Interviewer: A methionine on the target sits among several aromatic rings of our starting design, an 80-residue minibinder. The target is an endoribonuclease L-PSP/chorismate mutase-like protein from Dikarya.

Its sequence is: MSSPTAGSTGRAPAFFTYPGYGETLLQEMRYNQAVRIEDRIETAGQGGWNPTTGEIPASLTDEIDQAFANVDLALRAAGGQGWSQVYRIRLYALDEAMVPEGLGRMVENIDKWCGGGGGVAPSSGGSGGSAGEGDAKQGERRRPILTGVGVSMLGQPGMRIEIEVAAYAP

The binder starts as: MTWKELFSPEDLAELQRRVDGGASDEDLRDFVAGAFDRAAERHPDVDVKQVAAKFFNFFDPGKPESDLRGFLKRMLAKYR

Predicted starting complex, target first:
């Protein structure tokens, strides 16, 4: 297989995957997990698969947790800093994930990955004061935009949620 | 936690009647919102407000593809 030139030029899209199942998806399903164009990273949809084996957890909440973790993995494979840089989330869910436990766990993960103070530095020097509450409020104002879509089918047996994101990673 | 555990039996029965009776999407949405408010009182250890917000994120009335009625029909069918 010849090597493509993707990722070798400054303005061309650079394509990335992660070790394990990301490589399996590239070889067998013919797609990468993230693309970087200058300061922007976009991910392919991430299911809750084990990133080494591709297996979907039986537990709904474990699958949801893993899907959010796989987004972080895809972003870092592209040289980003993970969820702190995400500005847009798209969630795709089956009815099986759209139960109170699943909806609640989605919120918990969004709060965990996007709401925890997000690494926002004070402008030009830090206040030295009570950064905690101010950072939390700033983190809330920097929460990503989000679309949730109920769907009838996802691409692999056992899959109940899929997440794609866009990030600004200067 | 399932929908049957979250919503009261009375609210599930009334929701079934409204779906079967052809209530408008607006009426269904309003009833479900009320059912969430009552569920929040029944389950103080669950952040039902956040569950409700996420639920309605999937069924934004500005999205022509969203199908609240279809989802409610499928959800209720599980509890016949």
């Amino acid at each position: 297989m010849s090597s493509p030139t993707a990722g070798s030029t400054g303005r061309a899209p650079a394509f990335f995957t992660y070790p394990g199942y990301g490589e399996t998806l590239l070889q067998e399903m013919r797609y990468n997990q993230a693309v970087r164009i200058e300061d922007r990273i976009e991910t392919a949809g991430q299911g809750g698969w084990n990133p080494t084996t591709g297996e979907i957890p039986a537990s709904l909440t474990d699958e949801i947790d893993q899907a959010f973790a796989n987004v972080d993995l895809a972003l870092r494979a592209a040289g980003g800093q993970g969820w702190s840089q995400v500005y847009r989330i798209r969630l795709y869910a089956l009815d099986e994930a759209m139960v109170p436990e699943g909806l609640g766990r989605m919120v918990e993960n969004i709060d965990k990955w996007c709401g925890g103070g997000g690494g926002v530095a004070p402008s030009s020097g830090g206040s030295g004061g009570s950064a905690g509450e101010g950072d939390a409020k700033q983190g809330e104002r920097r929460r990503p935009i989000l679309t949730g879509v109920g769907v009838s089918m996802l691409g692999q047996p056992g899959m109940r949620i899929e997440i794609e994101v866009a990030a600004y990673a200067p | 936690m399932t929908w049957k555990e979250l919503f009261s039996p009375e609210d599930l029965a009334e929701l079934q009647r409204r779906v079967d009776g052809g209530a408008s999407d607006e009426d269904l949405r309003d009833f479900v919102a009320g059912a969430f408010d009552r569920a929040a009182e029944r389950h103080p250890d669950v952040d039902v407000k956040q569950v409700a917000a996420k639920f309605f994120n999937f069924f934004d009335p500005g999205k022509p593809e969203s199908d609240l009625r279809g989802f409610l029909k499928r959800m209720l069918a599980k509890y016949r």

What surrounds that methionine?

Designer: It is the target's Met98. On one side lies a helix bearing Pro100, Leu103, Met106 and Val107, and on the other are strands bearing Leu91, Ala93 and Leu146 through Gly150. All structures and outcomes here are computed, not measured, and real binding may differ.

Interviewer: Each trial alters the working design, meaning the best so far. What is expected from the binder mutations Trp3 to Leu and Phe71 to Lys together?

Designer: Probably much weaker binding. Trp3, in a binder loop, hydrogen bonds to the backbone of the target's Met98 and touches Met98, Val99, Pro100 and Leu103. Phe71, in binder helix 4, rests against target Asp95 and Met98. The variant cannot be placed reliably, and this trial cannot divide the blame.

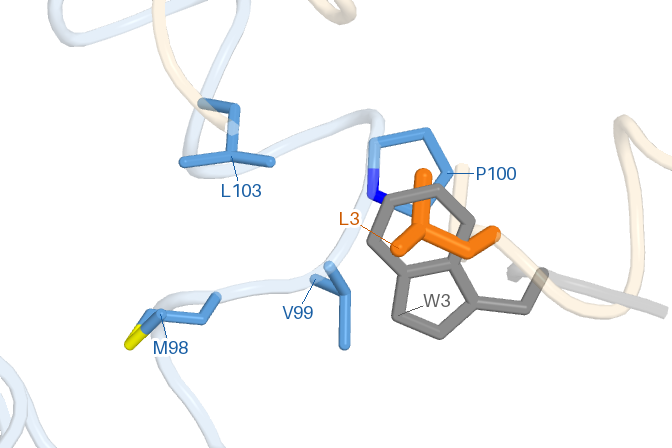
Trp3 to Leu, overlaid on the earlier pose, with the old side chain gray, the new one orange, and target Met98, Val99, Pro100 and Leu103 blue. Throughout, dashed lines are the polar contacts of just the one model drawn; the text goes by what most predictions agree on, which may be fewer bonds.

Interviewer: How would you rate Val51 to Asn for affinity?

Designer: Negative, most likely. Val51, in binder helix 3, meets the target's Pro100 and Leu103. Asn keeps only Pro100, and binder Lys54 loses target Met106. A polar amide probably suits this greasy patch poorly.

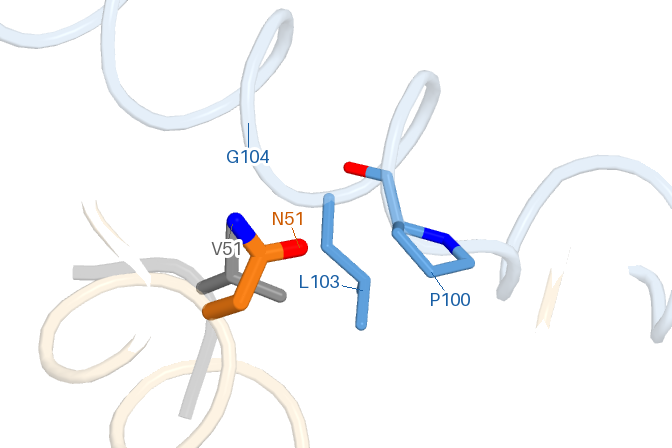
Val51 to Asn, beside target Pro100, Leu103 and Gly104.

Interviewer: With Trp3 to Phe and Phe71 to Met, is binding tighter or looser?

Designer: Far looser, by prediction. Phe3 keeps the target's Val99 and Pro100 but loses Leu103 and Met98, including the hydrogen bond, which its ring cannot donate. Met71 only grazes target Asp95 and Met98, and binder Asn57 loses its hydrogen bond to the backbone of target Gly148. Either mutation could be responsible.

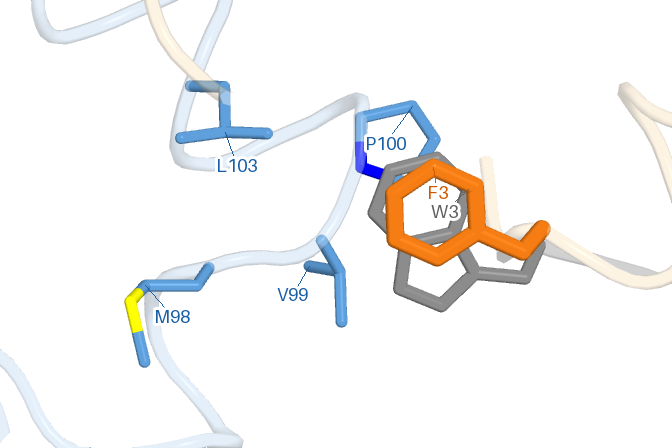
Trp3 to Phe, with target Met98, Val99, Pro100 and Leu103.

Interviewer: Do Phe58 to Ala and Phe71 to Ile leave affinity intact?

Designer: No, predicted affinity drops sharply. From binder helix 3, Phe58 reaches into a pocket formed by the target's Ala93, Met98, Leu103, Met106, Gly148 and Val149. No dependable binding arrangement emerges for the variant. Ala presumably leaves the pocket empty, though losing the binder's Phe71 may also contribute.

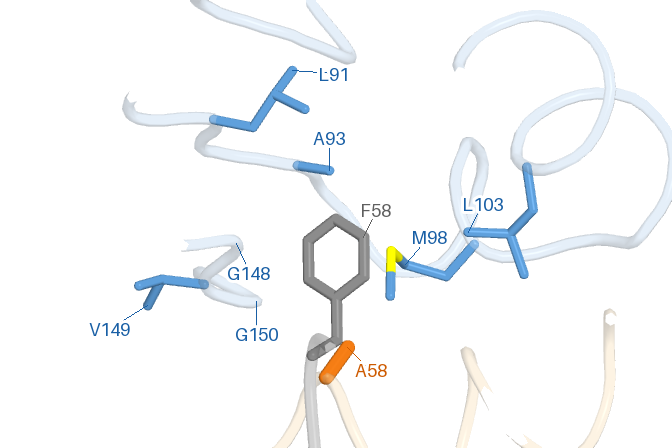
Phe58 to Ala, among target residues including Ala93, Met98 and Leu103.

Interviewer: What should we expect from Gln50 to Gly?

Designer: Probably improved binding, so this becomes the working design. Gln50, in binder helix 3, leans on the target's Val107, which Gly hardly reaches. Binder Trp3 also stops packing against target Met98, and binder Asn57 loses its bond to target Gly148. These contacts don't explain the gain.

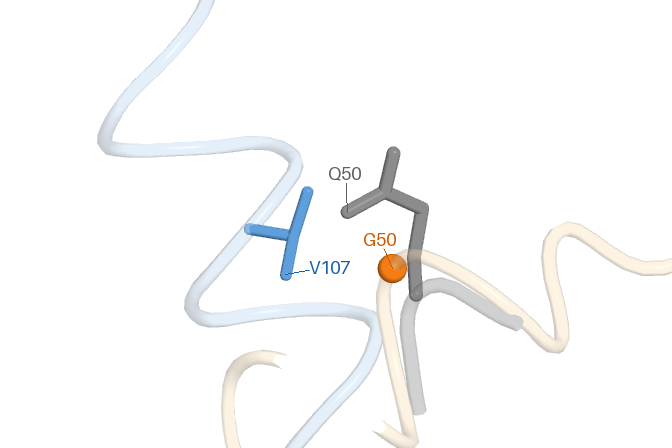
Gln50 to Gly, beside target Val107.

Interviewer: Is Lys49 to Arg positive, negative or null for affinity?

Designer: Null, most likely. Neither positively charged side chain makes lasting contact with the target from this spot in binder helix 3. Lys49 stays.

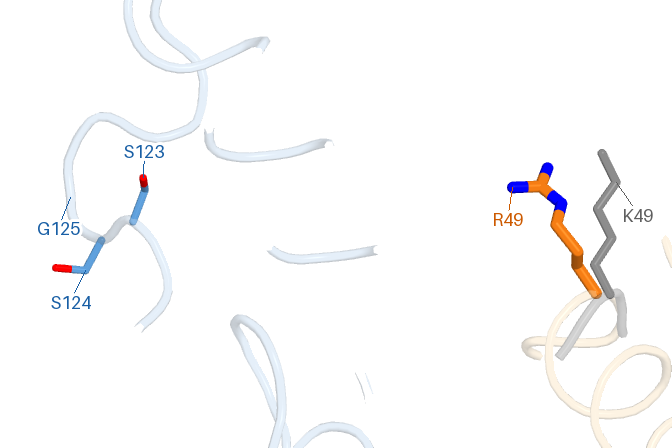
Lys49 to Arg, with target Ser123, Ser124 and Gly125.

Interviewer: Does Phe71 to Val bind more tightly or more loosely than the working design?

Designer: Much more loosely, the prediction says. The binder's ring covers target Asp95 and Met98, and with Val there is no trustworthy placement of the binder. This mutation comes alone, which suggests that the ring matters in itself, perhaps because a short, branched side chain cannot span that surface.

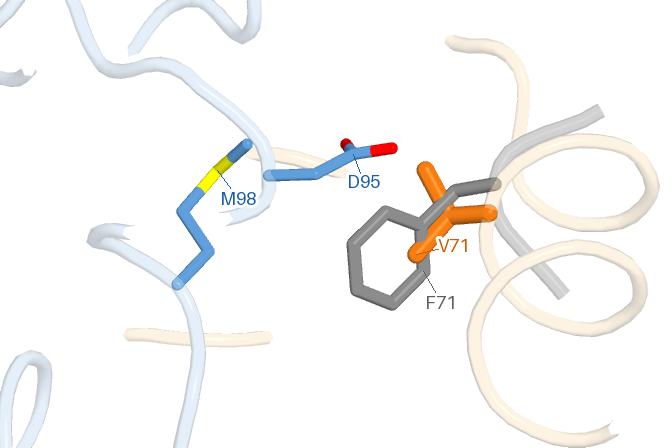
Phe71 to Val, beside target Asp95 and Met98.

Interviewer: Is affinity preserved with Phe58 to Trp and Lys63 to Asn?

Designer: No, it is expected to fall steeply. In the working design, Phe58 fills its pocket as far as target Leu91, while Lys63, in a binder loop, hydrogen bonds to the backbone of target Gly148. The variant's position is too uncertain to read contacts from. Trp may be too bulky or Asn too short, but the effects cannot be separated.

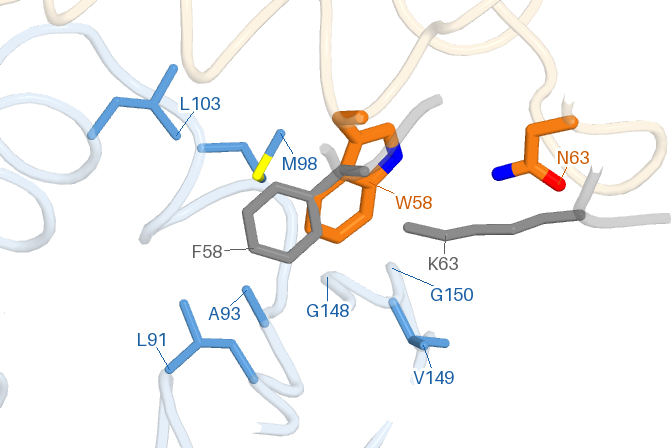
Phe58 to Trp and Lys63 to Asn, with target residues including Leu91, Met98 and Gly148.

Interviewer: What is the likely outcome of Phe58 to Tyr?

Designer: Probably greatly diminished binding. Tyr stays in the pocket and reaches the target's Gly150, but loses Leu91 and Met106. Binder Asn57 trades its contact with target Leu146 for the Gly148 bond. The added hydroxyl seems to keep the ring from settling against the pocket's hydrophobic lining.

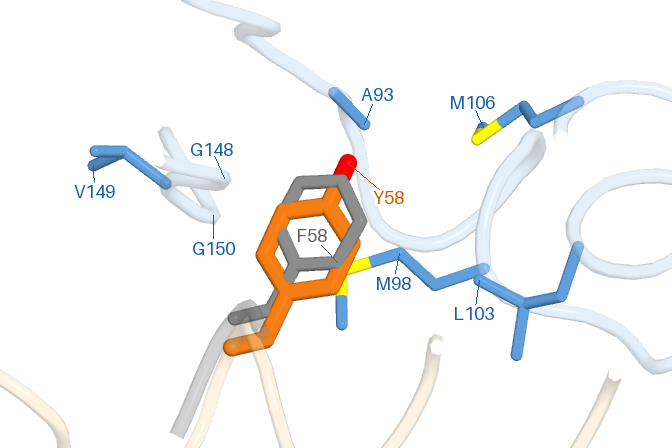
Phe58 to Tyr, among target residues including Met98, Met106 and Gly150.

Interviewer: How does Asn57 to His rate for affinity?

Designer: Negative, by prediction. Asn57, in binder helix 3, touches the target's Leu146. His keeps that contact, adds target Thr147, and hydrogen bonds to the backbones of Leu146 and Gly148. The richer contacts don't account for the loss, a reason to be wary of judging by hydrogen bonds alone.

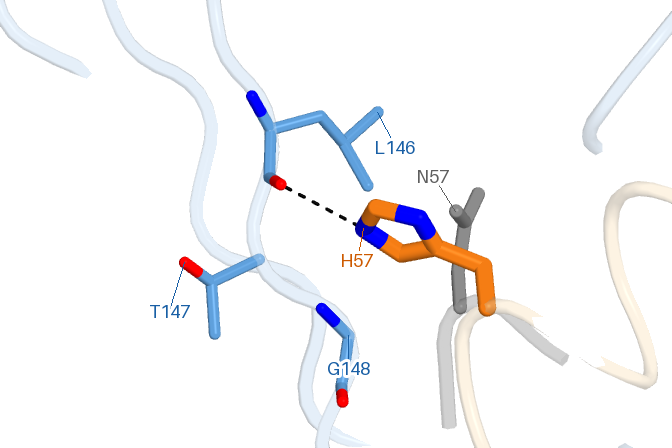
Asn57 to His, alongside target Leu146, Thr147 and Gly148.

Interviewer: Does Lys49 to Met tighten or loosen binding?

Designer: Neither; it is predicted to bind about as well. Met, like Lys, finds no consistent partner on the target, so the charge here appears unimportant. The working design keeps Lys49.

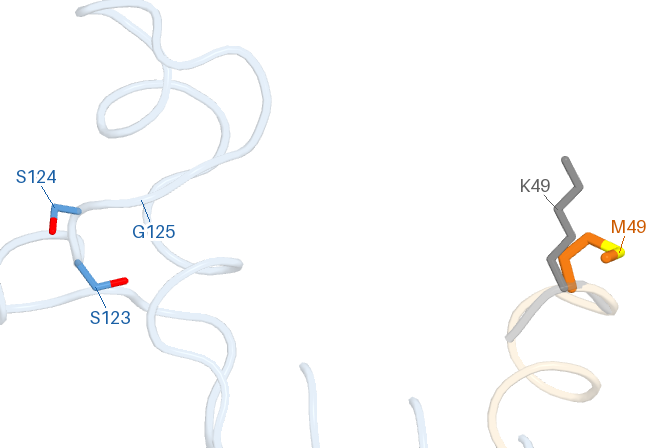
Lys49 to Met, with target Ser123, Ser124 and Gly125.

Interviewer: Does Gly50 to Ala leave affinity intact?

Designer: Yes, computed affinity is about the same, and Gly50 stays. Ala restores contact with the target's Val107. Binder Asn57 swaps target Leu146 for the Gly148 bond, and binder Phe58 loses target Leu91. With Gly and Ala comparable and Gln behind, small size may matter more here than touching Val107.

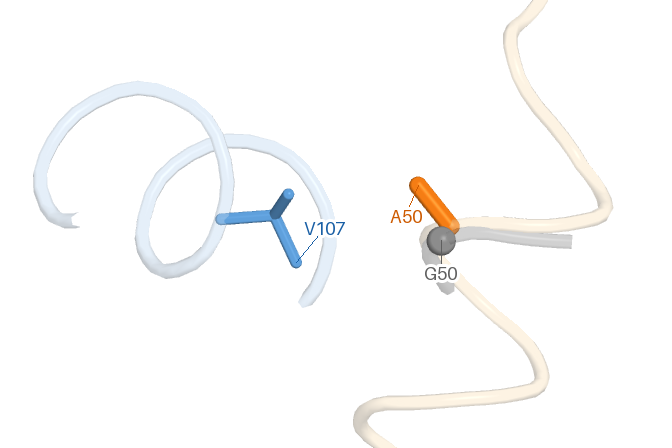
Gly50 to Ala, beside target Val107.

Interviewer: What is expected from Trp3 to Tyr with Val51 to Ile?

Designer: Probably stronger binding, and both enter the working design. Tyr3 keeps the hydrogen bond to the target's Met98 backbone and regains packing against that residue, while giving up Leu103. Ile51, a carbon larger than Val, holds target Pro100 and Leu103 and extends to Gly104. Either could supply the gain, since neither is tried alone.

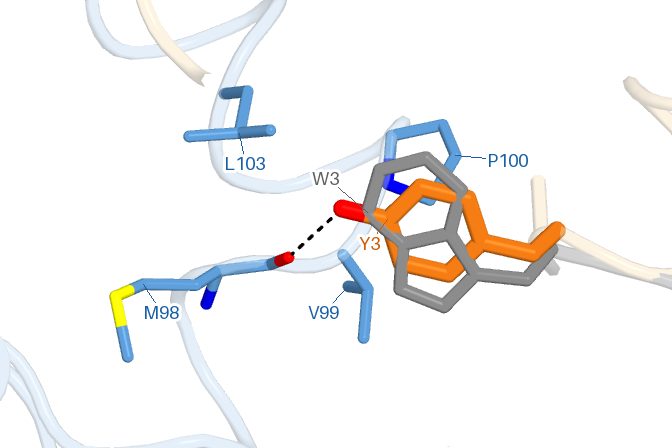
Trp3 to Tyr, with target Met98, Val99, Pro100 and Leu103.

Interviewer: Would you rate Phe58 to Gln positive, negative or null?

Designer: Strongly negative for predicted affinity. Gln touches the target's Met98 and Gly148 and hydrogen bonds to the Val149 backbone, but abandons Leu91, Ala93, Leu103 and Met106. Binder Asn57 again exchanges target Leu146 for the Gly148 bond. Polar bonds apparently cannot replace a buried ring.

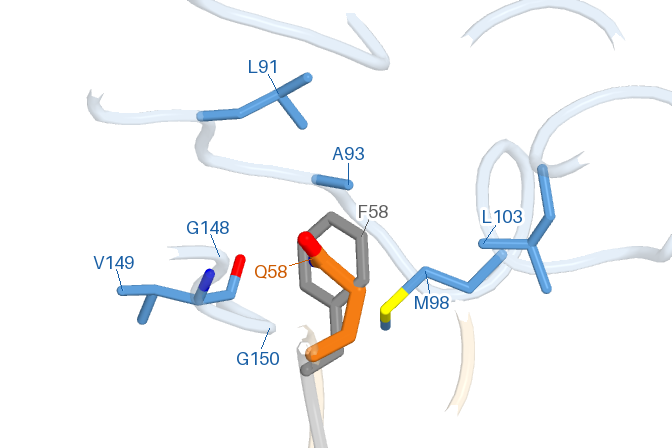
Phe58 to Gln, among target residues including Met98, Gly148 and Val149.

Interviewer: Does Lys54 to Leu bind more tightly or more loosely than the working design?

Designer: More tightly, as modelled, so it is kept. Lys54, in binder helix 3, lies across the target's Leu103, Met106 and Val107. Leu retains these and adds Leu91, probably matching this nonpolar surface better than a charged side chain does. Binder Asn57 gains hydrogen bonds to the backbones of target Leu146 and Gly148, although binder Asp47 now sits near the target's Asp111, another negative charge.

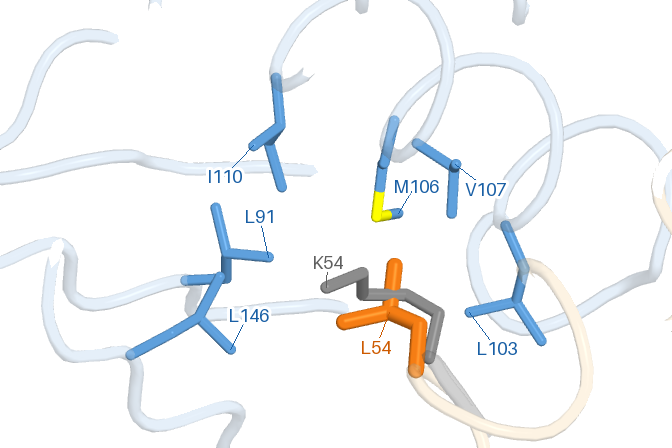
Lys54 to Leu, with target residues including Leu91, Leu103, Met106 and Val107.

Interviewer: Which design comes out best overall?

Designer: The one carrying Trp3 to Tyr, Gln50 to Gly, Val51 to Ile and Lys54 to Leu. It is predicted to bind far better than the start, with a confidently modelled interface.

Its sequence is: MTYKELFSPEDLAELQRRVDGGASDEDLRDFVAGAFDRAAERHPDVDVKGIAALFFNFFDPGKPESDLRGFLKRMLAKYR

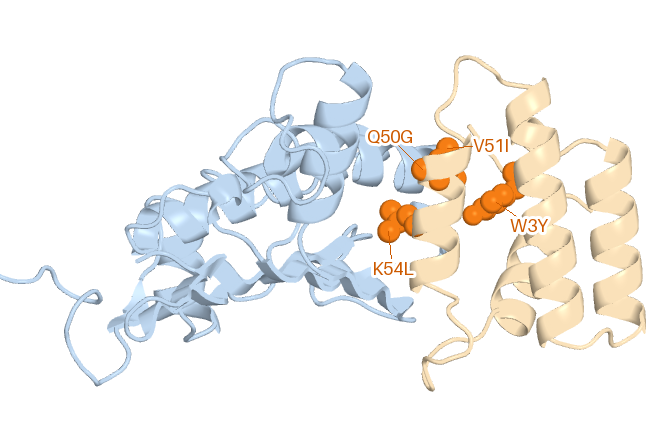
The whole final complex, with the target pale blue, the binder pale orange, and side chains that differ from the start as orange spheres.

Interviewer: What does this target want from a binder?

Designer: The predictions favor hydrophobic cover around the target's Met98 and Leu103. On the binder, that means Phe58 in the pocket, Phe71 over Met98, and aliphatic side chains such as Ile51 and Leu54 against the target's helix. Position 3 appears to suit a ring that can donate a hydrogen bond, position 50 favors a small residue, and position 49 tolerates Lys, Arg or Met.

Around that core, binder Asn57 and Lys63 bond to the target's strand backbone, and binder Arg74 forms a salt bridge with target Asp95, though no trial tests that bridge. The predictions argue against polar groups at binder positions 51 and 58, His at 57, and shrinking Phe71, and they do not reward trading hydrophobic packing for extra hydrogen bonds.